Binder design against a DUF261 family protein from Entomospira

The target was a DUF261 family protein from Entomospira, possibly a single domain of it, with this sequence: MIKQNDPNLRTEIQSFGCNFLAHLAMHREDWQAYEVEDIYQRALARDIIDGNCRVQKPQDLLALLGSQLRQIGGVTLLTTPTYWGVAENDARVQFRIARWRQRHTKHQHFTLYNRLGQIYDPFDARIASYSLEPEQLMGYQFYG

The starting design was a 68-residue minibinder: NKRPIGDKDIEELLEFLEELAKELGAKATKENKERFVRESKEFLEKQGVEVDDEFLEFLINSYVFSQQ

This is the structural model for those sequences.
């Protein structure tokens, strides 16, 4: 899977693009940098993302990709990791994107989950988990 | 001799990153990113601190290149 710090990605994606990339990964796992750039430009032109690659209209991004997924209402993450399994056990939800806050820098980071667990961290910051505080869990389910 | 990075070490690294950004600028060029990684790794090594490379890159991006 593509890494957020891939040098072939534009600087805005490398700096801010974790949520954008997590959304793309729900649709496909095998993105190349030139394909990501194409989606970036299309999304920006439609105000789906802003100039810092922040996702403003997640449902429109999924529609742009031709995805049958829709975002179901936001879910507040519990403050401890032991509640990930409970939040992930809702049978209607196919994917979740977790929003974390790094304790020291206050940076928001996003990772992708399916029902089996974490399937994509755009930055691959595995050791960072001890310093990431959960903030929000956003659910996605197939249409219909 | 070397210890894993901890909370106080991260706070000191962020202070170092702030000073380094004044010197180099915070523009997210490939050259700047490589310089930030190299100099931060040297800073931490002088402090006797071990850090995973991916975590260091994440912290630098978090504080320098993705901050307002």
């Amino acid at each position: 899977m593509i890494k957020q710090n891939d040098p072939n990605l534009r600087t805005e994606i490398q700096s801010f693009g974790c949520n954008f990339l997590a959304h793309l990964a729900m649709h496909r796992e095998d993105w190349q940098a030139y394909e990501v750039e194409d989606i970036y430009q299309r999304a920006l032109a439609r105000d789906i993302i802003d100039g810092n690659c922040r996702v403003q209209k997640p449902q429109d991004l999924l529609a742009l990709l031709g995805s049958q997924l829709r975002q179901i209402g936001g879910v507040t993450l519990l403050t401890t990791p032991t509640y990930w399994g409970v939040a992930e056990n809702d049978a209607r939800v196919q994917f979740r994107i977790a929003r974390w806050r790094q304790r020291h820098t206050k940076h928001q980071h996003f990772t992708l989950y399916n029902r089996l667990g974490q399937i994509y961290d755009p930055f691959d910051a595995r050791i960072a988990s001890y310093s990431l505080e959960p903030e929000q869990l956003m659910g996605y389910q197939f249409y219909g | 001799n070397k210890r894993p990075i901890g909370d106080k070490d991260i706070e000191e690294l962020l202070e170092f990153l702030e000073e380094l950004a004044k010197e180099l600028g915070a523009k997210a060029t490939k050259e700047n990113k490589e310089r930030f990684v190299r100099e931060s790794k040297e800073f931490l090594e002088k402090q006797g601190v071990e850090v995973d490379d991916e975590f260091l890159e994440f912290l630098i991006n978090s504080y320098v290149f993705s901050q307002q």

All structures and binding outcomes described here were computed, and none was measured.

The first candidate carried F58Y, and our model estimated that it diminished binding. In the binder's third helix, F58 had rested against target Q102, H107, H109, F123, A125 and L132. The tyrosine hydrogen bonded to H109 and reached Y130, but lost H107 and A125. The added hydroxyl may have shifted the ring out of a snug fit. The starting design remained the running best.

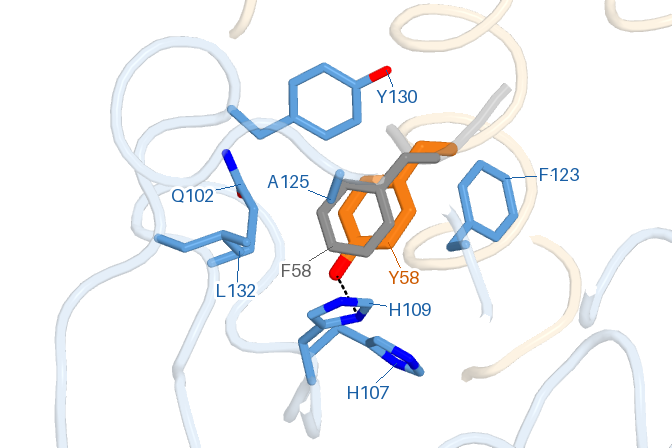
F58Y beside target H107, H109, F123 and Y130, with the old side chain gray, the new one orange and target residues blue. Each close-up shows one of several predicted models, with close polar atoms joined by dashes; the text follows the consensus of the predictions, so the two can differ.

Binding-wise, the I10L variant was predicted to be severely impaired. I10, in the first helix, had leaned on target H104, and with leucine the model could not place the binder reliably. Since the two side chains are equally large and similarly hydrophobic, the site may depend on isoleucine's branching near the backbone. I10 was retained.

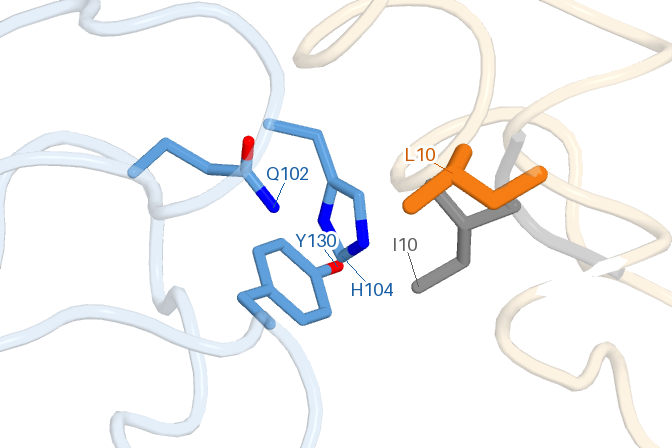
I10L beside target Q102, H104 and Y130.

Together, D7Y, K33L and S62Q probably left the binder holding the target far less tightly, according to the model. D7 had formed a salt bridge with target R103 and a hydrogen bond to H104. K33, in the second helix, had hydrogen bonded to target Q14, and S62, in the third, had sat against T105 and H107. No dependable complex emerged. Losing the salt bridge or crowding position 62 could each have contributed, and all three replacements were dropped.

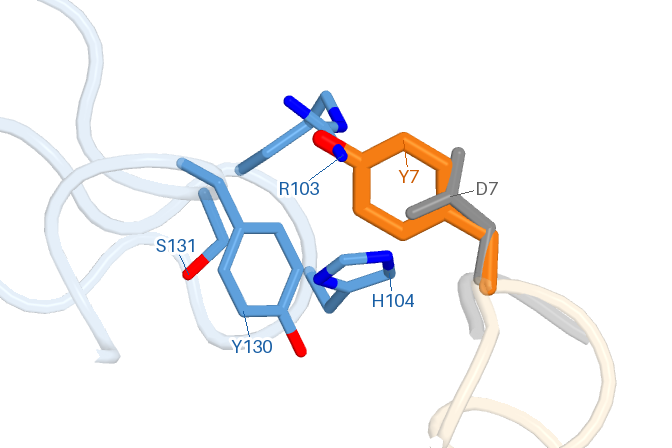
D7Y near target R103 and H104, with the variant laid onto the earlier design's pose.

Introducing I10T and L59Y sharply decreased the binder's predicted affinity and left its placement uncertain. I10 had touched target H104, and L59, in the third helix, had touched Q102. Threonine keeps isoleucine's branching but is smaller and more polar, while tyrosine adds bulk and a hydroxyl. Either change might have spoiled a close fit, and neither was kept.

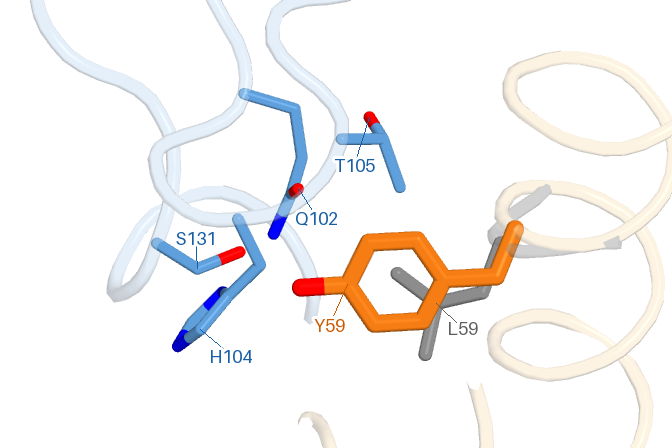
L59Y near target Q102, H104 and T105, with the variant laid onto the earlier design's pose.

In the N61V variant, the binder's modelled hold on the target was weaker. N61, in the third helix, had hydrogen bonded to the backbone of target S15 while touching S15 and F123. Valine still touched both but could not make that bond. Elsewhere, binder D52, F55 and F65 lost their links to target I127, A128 and S15, respectively. This suggests that the short, branched side chain unsettled the seating of the helix. The running best was unchanged.

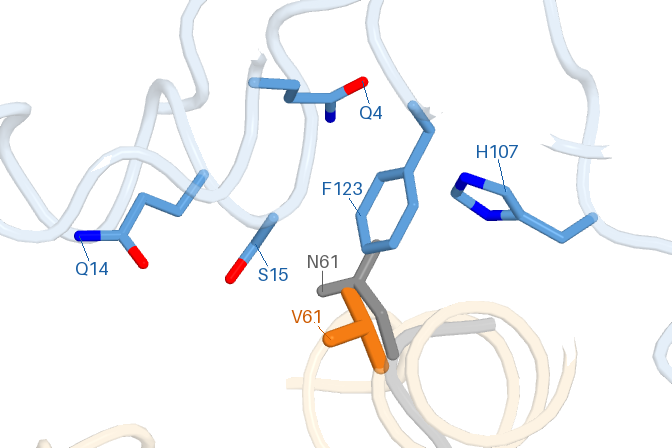
N61V beside target Q14, S15 and F123.

The computed binding call for S62T with Y63Q was a large loss, and the binding mode was unresolved. S62 had lain against target T105 and H107, and Y63 against T105. Giving up the broad aromatic surface at position 63 is a plausible cause, although the replacements were not separated. The pair was set aside.

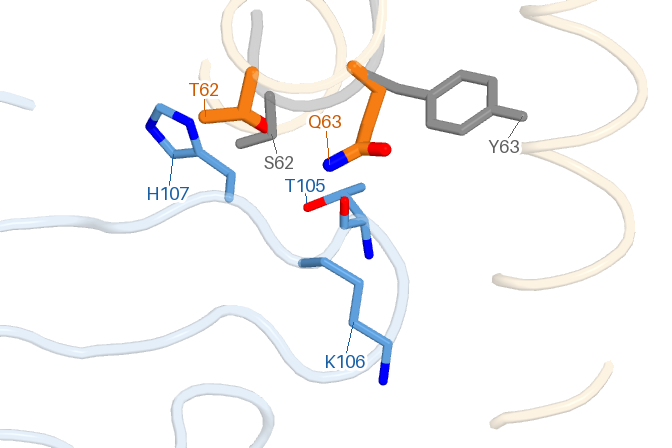
S62T and Y63Q near target T105, K106 and H107, with the variant laid onto the earlier design's pose.

Our model estimated that I5L with S66E greatly diminished binding, and it offered no trustworthy arrangement of the two proteins. I5, in the binder's opening loop, had only grazed target Y130. S66, near the end of the third helix, had touched target F16 and hydrogen bonded to H107. A longer, charged side chain may have fitted poorly there, but I5L could not be cleared of blame. Both were discarded.

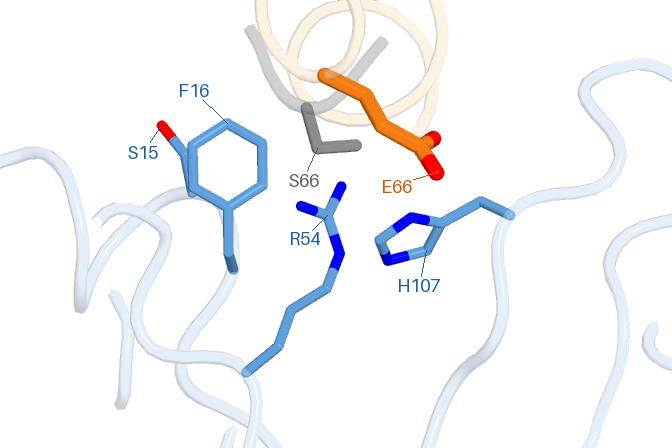
S66E near target S15, F16, R54 and H107.

Binding-wise, the A28H variant was predicted to be improved. From a binder loop, A28 had scarcely reached target T11 and S15. Histidine lay against T11, Q14 and S15 and hydrogen bonded to S15. Its ring apparently filled unused space beside this target helix, with a polarity that suited the surface. This candidate became the running best.

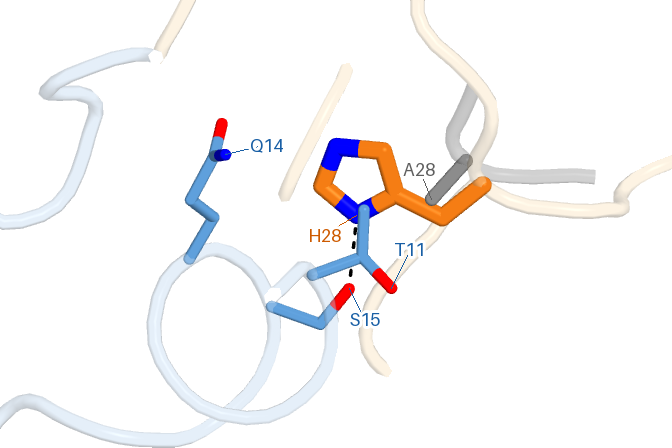
A28H beside target T11, Q14 and S15.

The combination of H28A, D52P and S66G probably made the binder bind far less tightly, as modelled, and its position could not be established. It removed the histidine that had met target T11, Q14 and S15, and put a rigid proline in the loop where D52 had touched target I127. It also replaced the serine beside target F16 with glycine, which tends to destabilize helices. Alanine at 28 had been tolerated in the starting design, so the other two replacements likely added to the damage. The running best stood.

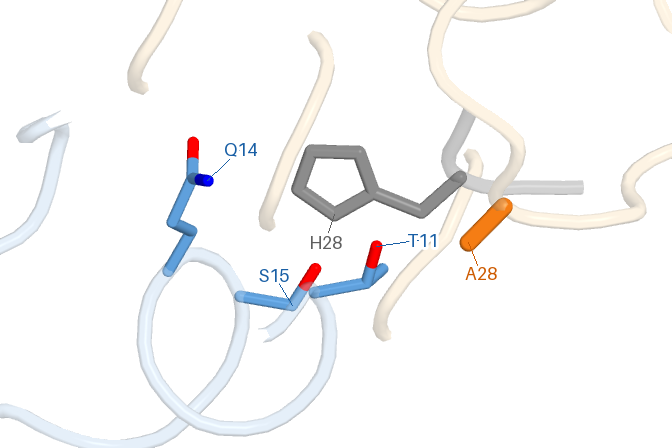
H28A beside target T11, Q14 and S15.

Introducing N61L and S62T increased the binder's predicted affinity. L61 gave up the asparagine's bond to the target S15 backbone, but bonded to S15 through its own backbone and nestled against N5 and F123. T62 kept target H107 and let go of T105. Elsewhere, binder D52 gained a salt bridge with target R126, while H28 lost touch with S15 and K33 lost its bond to Q14.

The asparagine was therefore dispensable, and leucine's longer reach may have supplied what valine lacked. Threonine at 62 was also acceptable in this setting, which cast more suspicion on Y63Q in the earlier pair. Neither replacement could be credited alone, and both entered the running best.

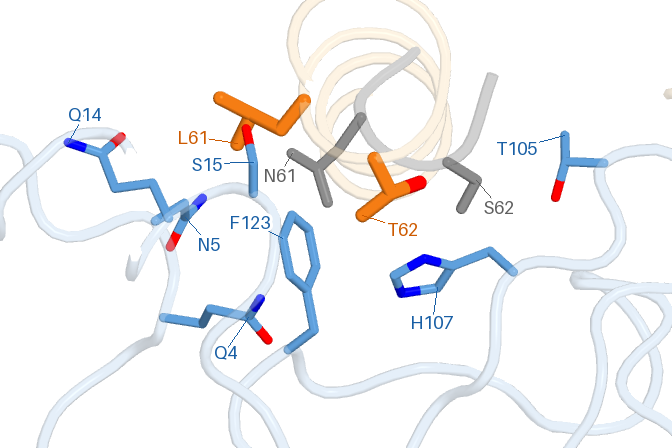
N61L and S62T beside target N5, S15, H107 and F123.

In the variant with L14N, E54T and E57S, the predicted hold on the target was much weaker, with no settled docking position. L14, in the first helix, had covered target H104 and T105, while E54 and E57, in the third, each hydrogen bonded to target N5 in the running best. Asparagine offers less nonpolar surface than leucine, and threonine and serine may have been too short to reach N5. None was carried forward.

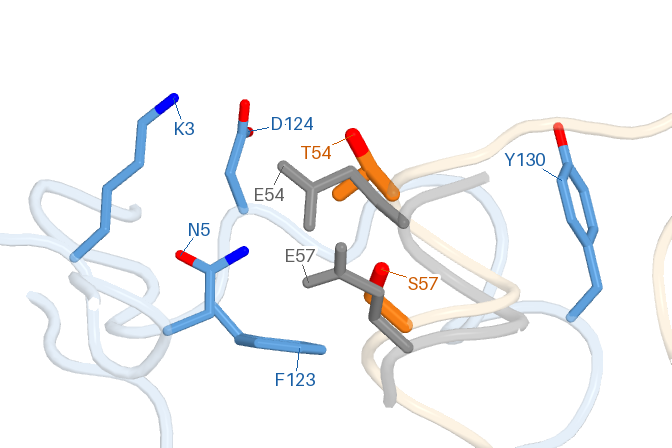
E54T and E57S near target K3, N5 and F123.

The computed binding call for A26V, E54Q and L59F was a gain. Loop position 26 made no lasting contact with the target as either alanine or valine. Q54 kept the hydrogen bond to target N5, added one to the backbone of F123 and lay against that residue. This fits the chemistry, since an amide can donate a hydrogen bond and a carboxylate cannot. L59 had by then only brushed target T105, whereas the larger F59 pressed against Q102 and T105.

Binder I10 also picked up target Y130 as F55 lost it, and H28 gained a hydrogen bond to T11. The contacts pointed to positions 54 and 59 without apportioning the benefit. All three replacements joined the running best.

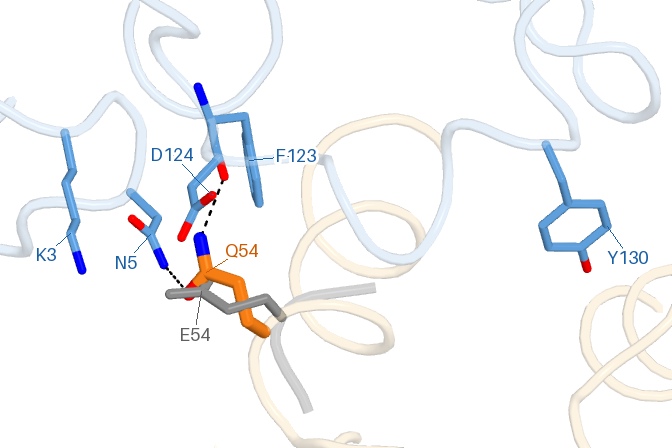
E54Q beside target N5, F123 and D124.

Our model estimated that D7K with L14R diminished binding drastically, leaving the complex ill defined. D7 had paired with target R103 and bonded to H104 through both side chain and backbone, while L14 had rested on H104 and T105. Lysine would set a positive charge against R103, and arginine would put another into a closely packed contact. Both were plausible liabilities, and neither was adopted.

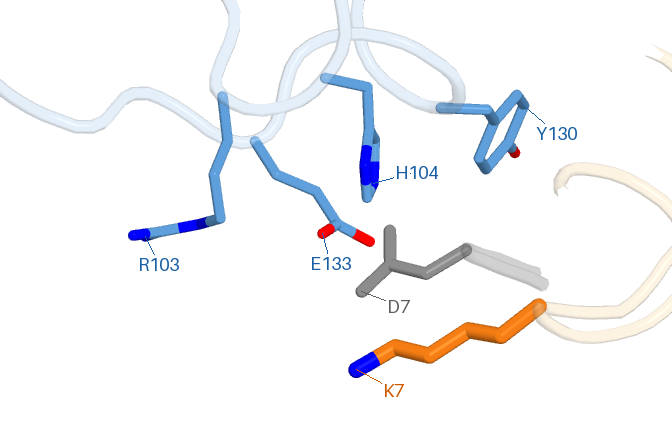
D7K near target R103, H104 and Y130.

Binding-wise, the variant with F55L, F58K and T62I was predicted to be heavily impaired, and it could not be docked with any certainty. Along the third helix, F55 had met target I127 and A128, F58 had met H107, H109 and F123, and T62 had met H107. The replacements removed two aromatic rings, brought a charge among the target's rings and enlarged position 62. Their separate costs were unknown, and the running best stayed in place.

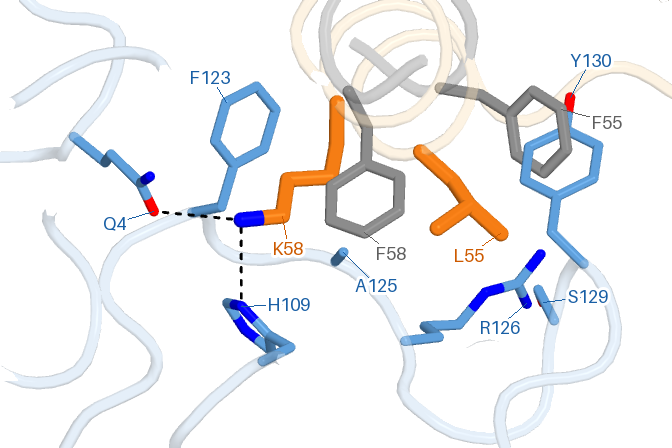
F58K and F55L near target H109, F123, A125 and Y130.

By the model's account, Q54E with F59A probably left the binder binding much less tightly. E54 lost the glutamine's hydrogen bonds and only skimmed target N5, F123 and D124. A59 no longer reached Q102 or T105. Binder D7 also lost a hydrogen bond to target H104, and new contacts from E11 to H104 and from F58 to Y130 did not compensate. This supported the value of Q54 and F59 as a pair, and both were retained.

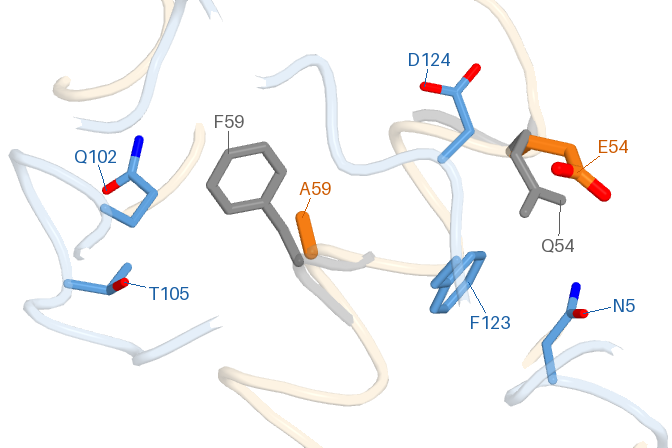
Q54E and F59A beside target N5, Q102, T105 and F123.

Introducing E11D and F58L steeply decreased predicted affinity and gave no credible bound structure. E11, in the first helix, had made only glancing contact with target H104, whereas F58 had been lodged against H107, H109 and F123. Loss of the flat ring was the likelier cause, though it was not tested alone. The candidate was not taken up.

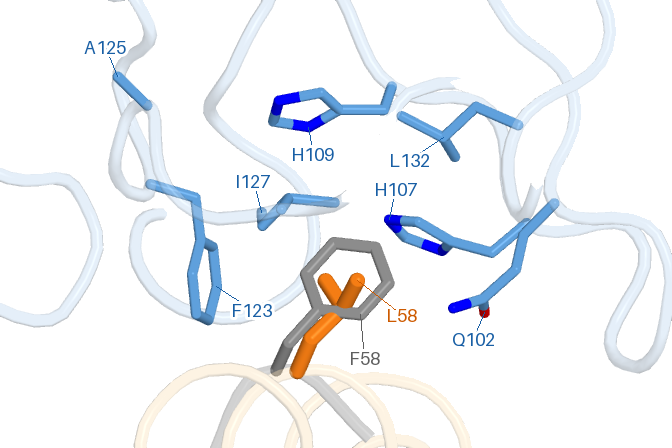
F58L near target H107, H109, F123 and L132.

The best design overall came from the twelfth candidate and carried A26V, A28H, E54Q, L59F, N61L and S62T. It was predicted to bind far better than the starting design, with a confidently modelled interface. Its sequence was: NKRPIGDKDIEELLEFLEELAKELGVKHTKENKERFVRESKEFLEKQGVEVDDQFLEFFILTYVFSQQ

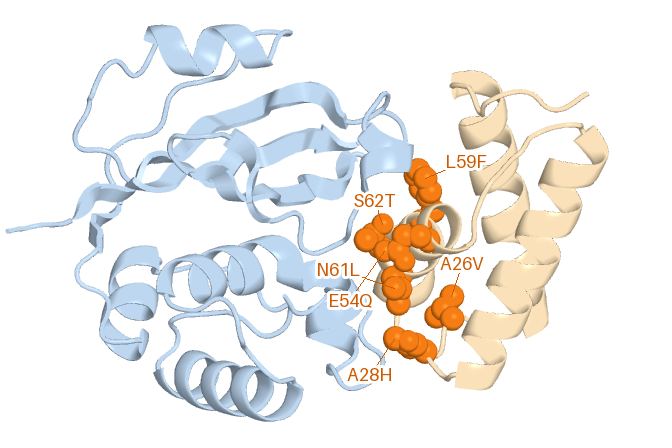
The whole final complex, with the target pale blue, the binder pale orange and side chains that differ from the start as orange spheres.

The predictions favored an interface carried mainly by the binder's third helix. Position 58 was best served by phenylalanine against target H107, H109 and F123, where even tyrosine fell short. Around it, the preferred set was glutamine at 54 for target N5 and the F123 backbone, glutamate at 57 for N5, phenylalanine at 55 for I127 and A128, and phenylalanine at 59 for Q102 and T105. Further along came leucine at 61 against target N5 and F123, small side chains at 62 and 66 beside H107 and F16, and tyrosine at 63 on T105.

On the first helix, the predictions favored an acidic residue at 7 facing target R103, with isoleucine at 10 and leucine at 14 against H104. They also favored histidine at loop position 28, beside target T11 and Q14.

The clearest replacements to avoid were I10L, F58Y and N61V, each unfavorable on its own. With less certainty, because the replacements came in groups, the predictions also disfavored losing the acid at 7, putting polar or charged residues at 14, shortening 54 and 57, removing the rings at 55, 58, 59 or 63, and placing glutamate or glycine at 66.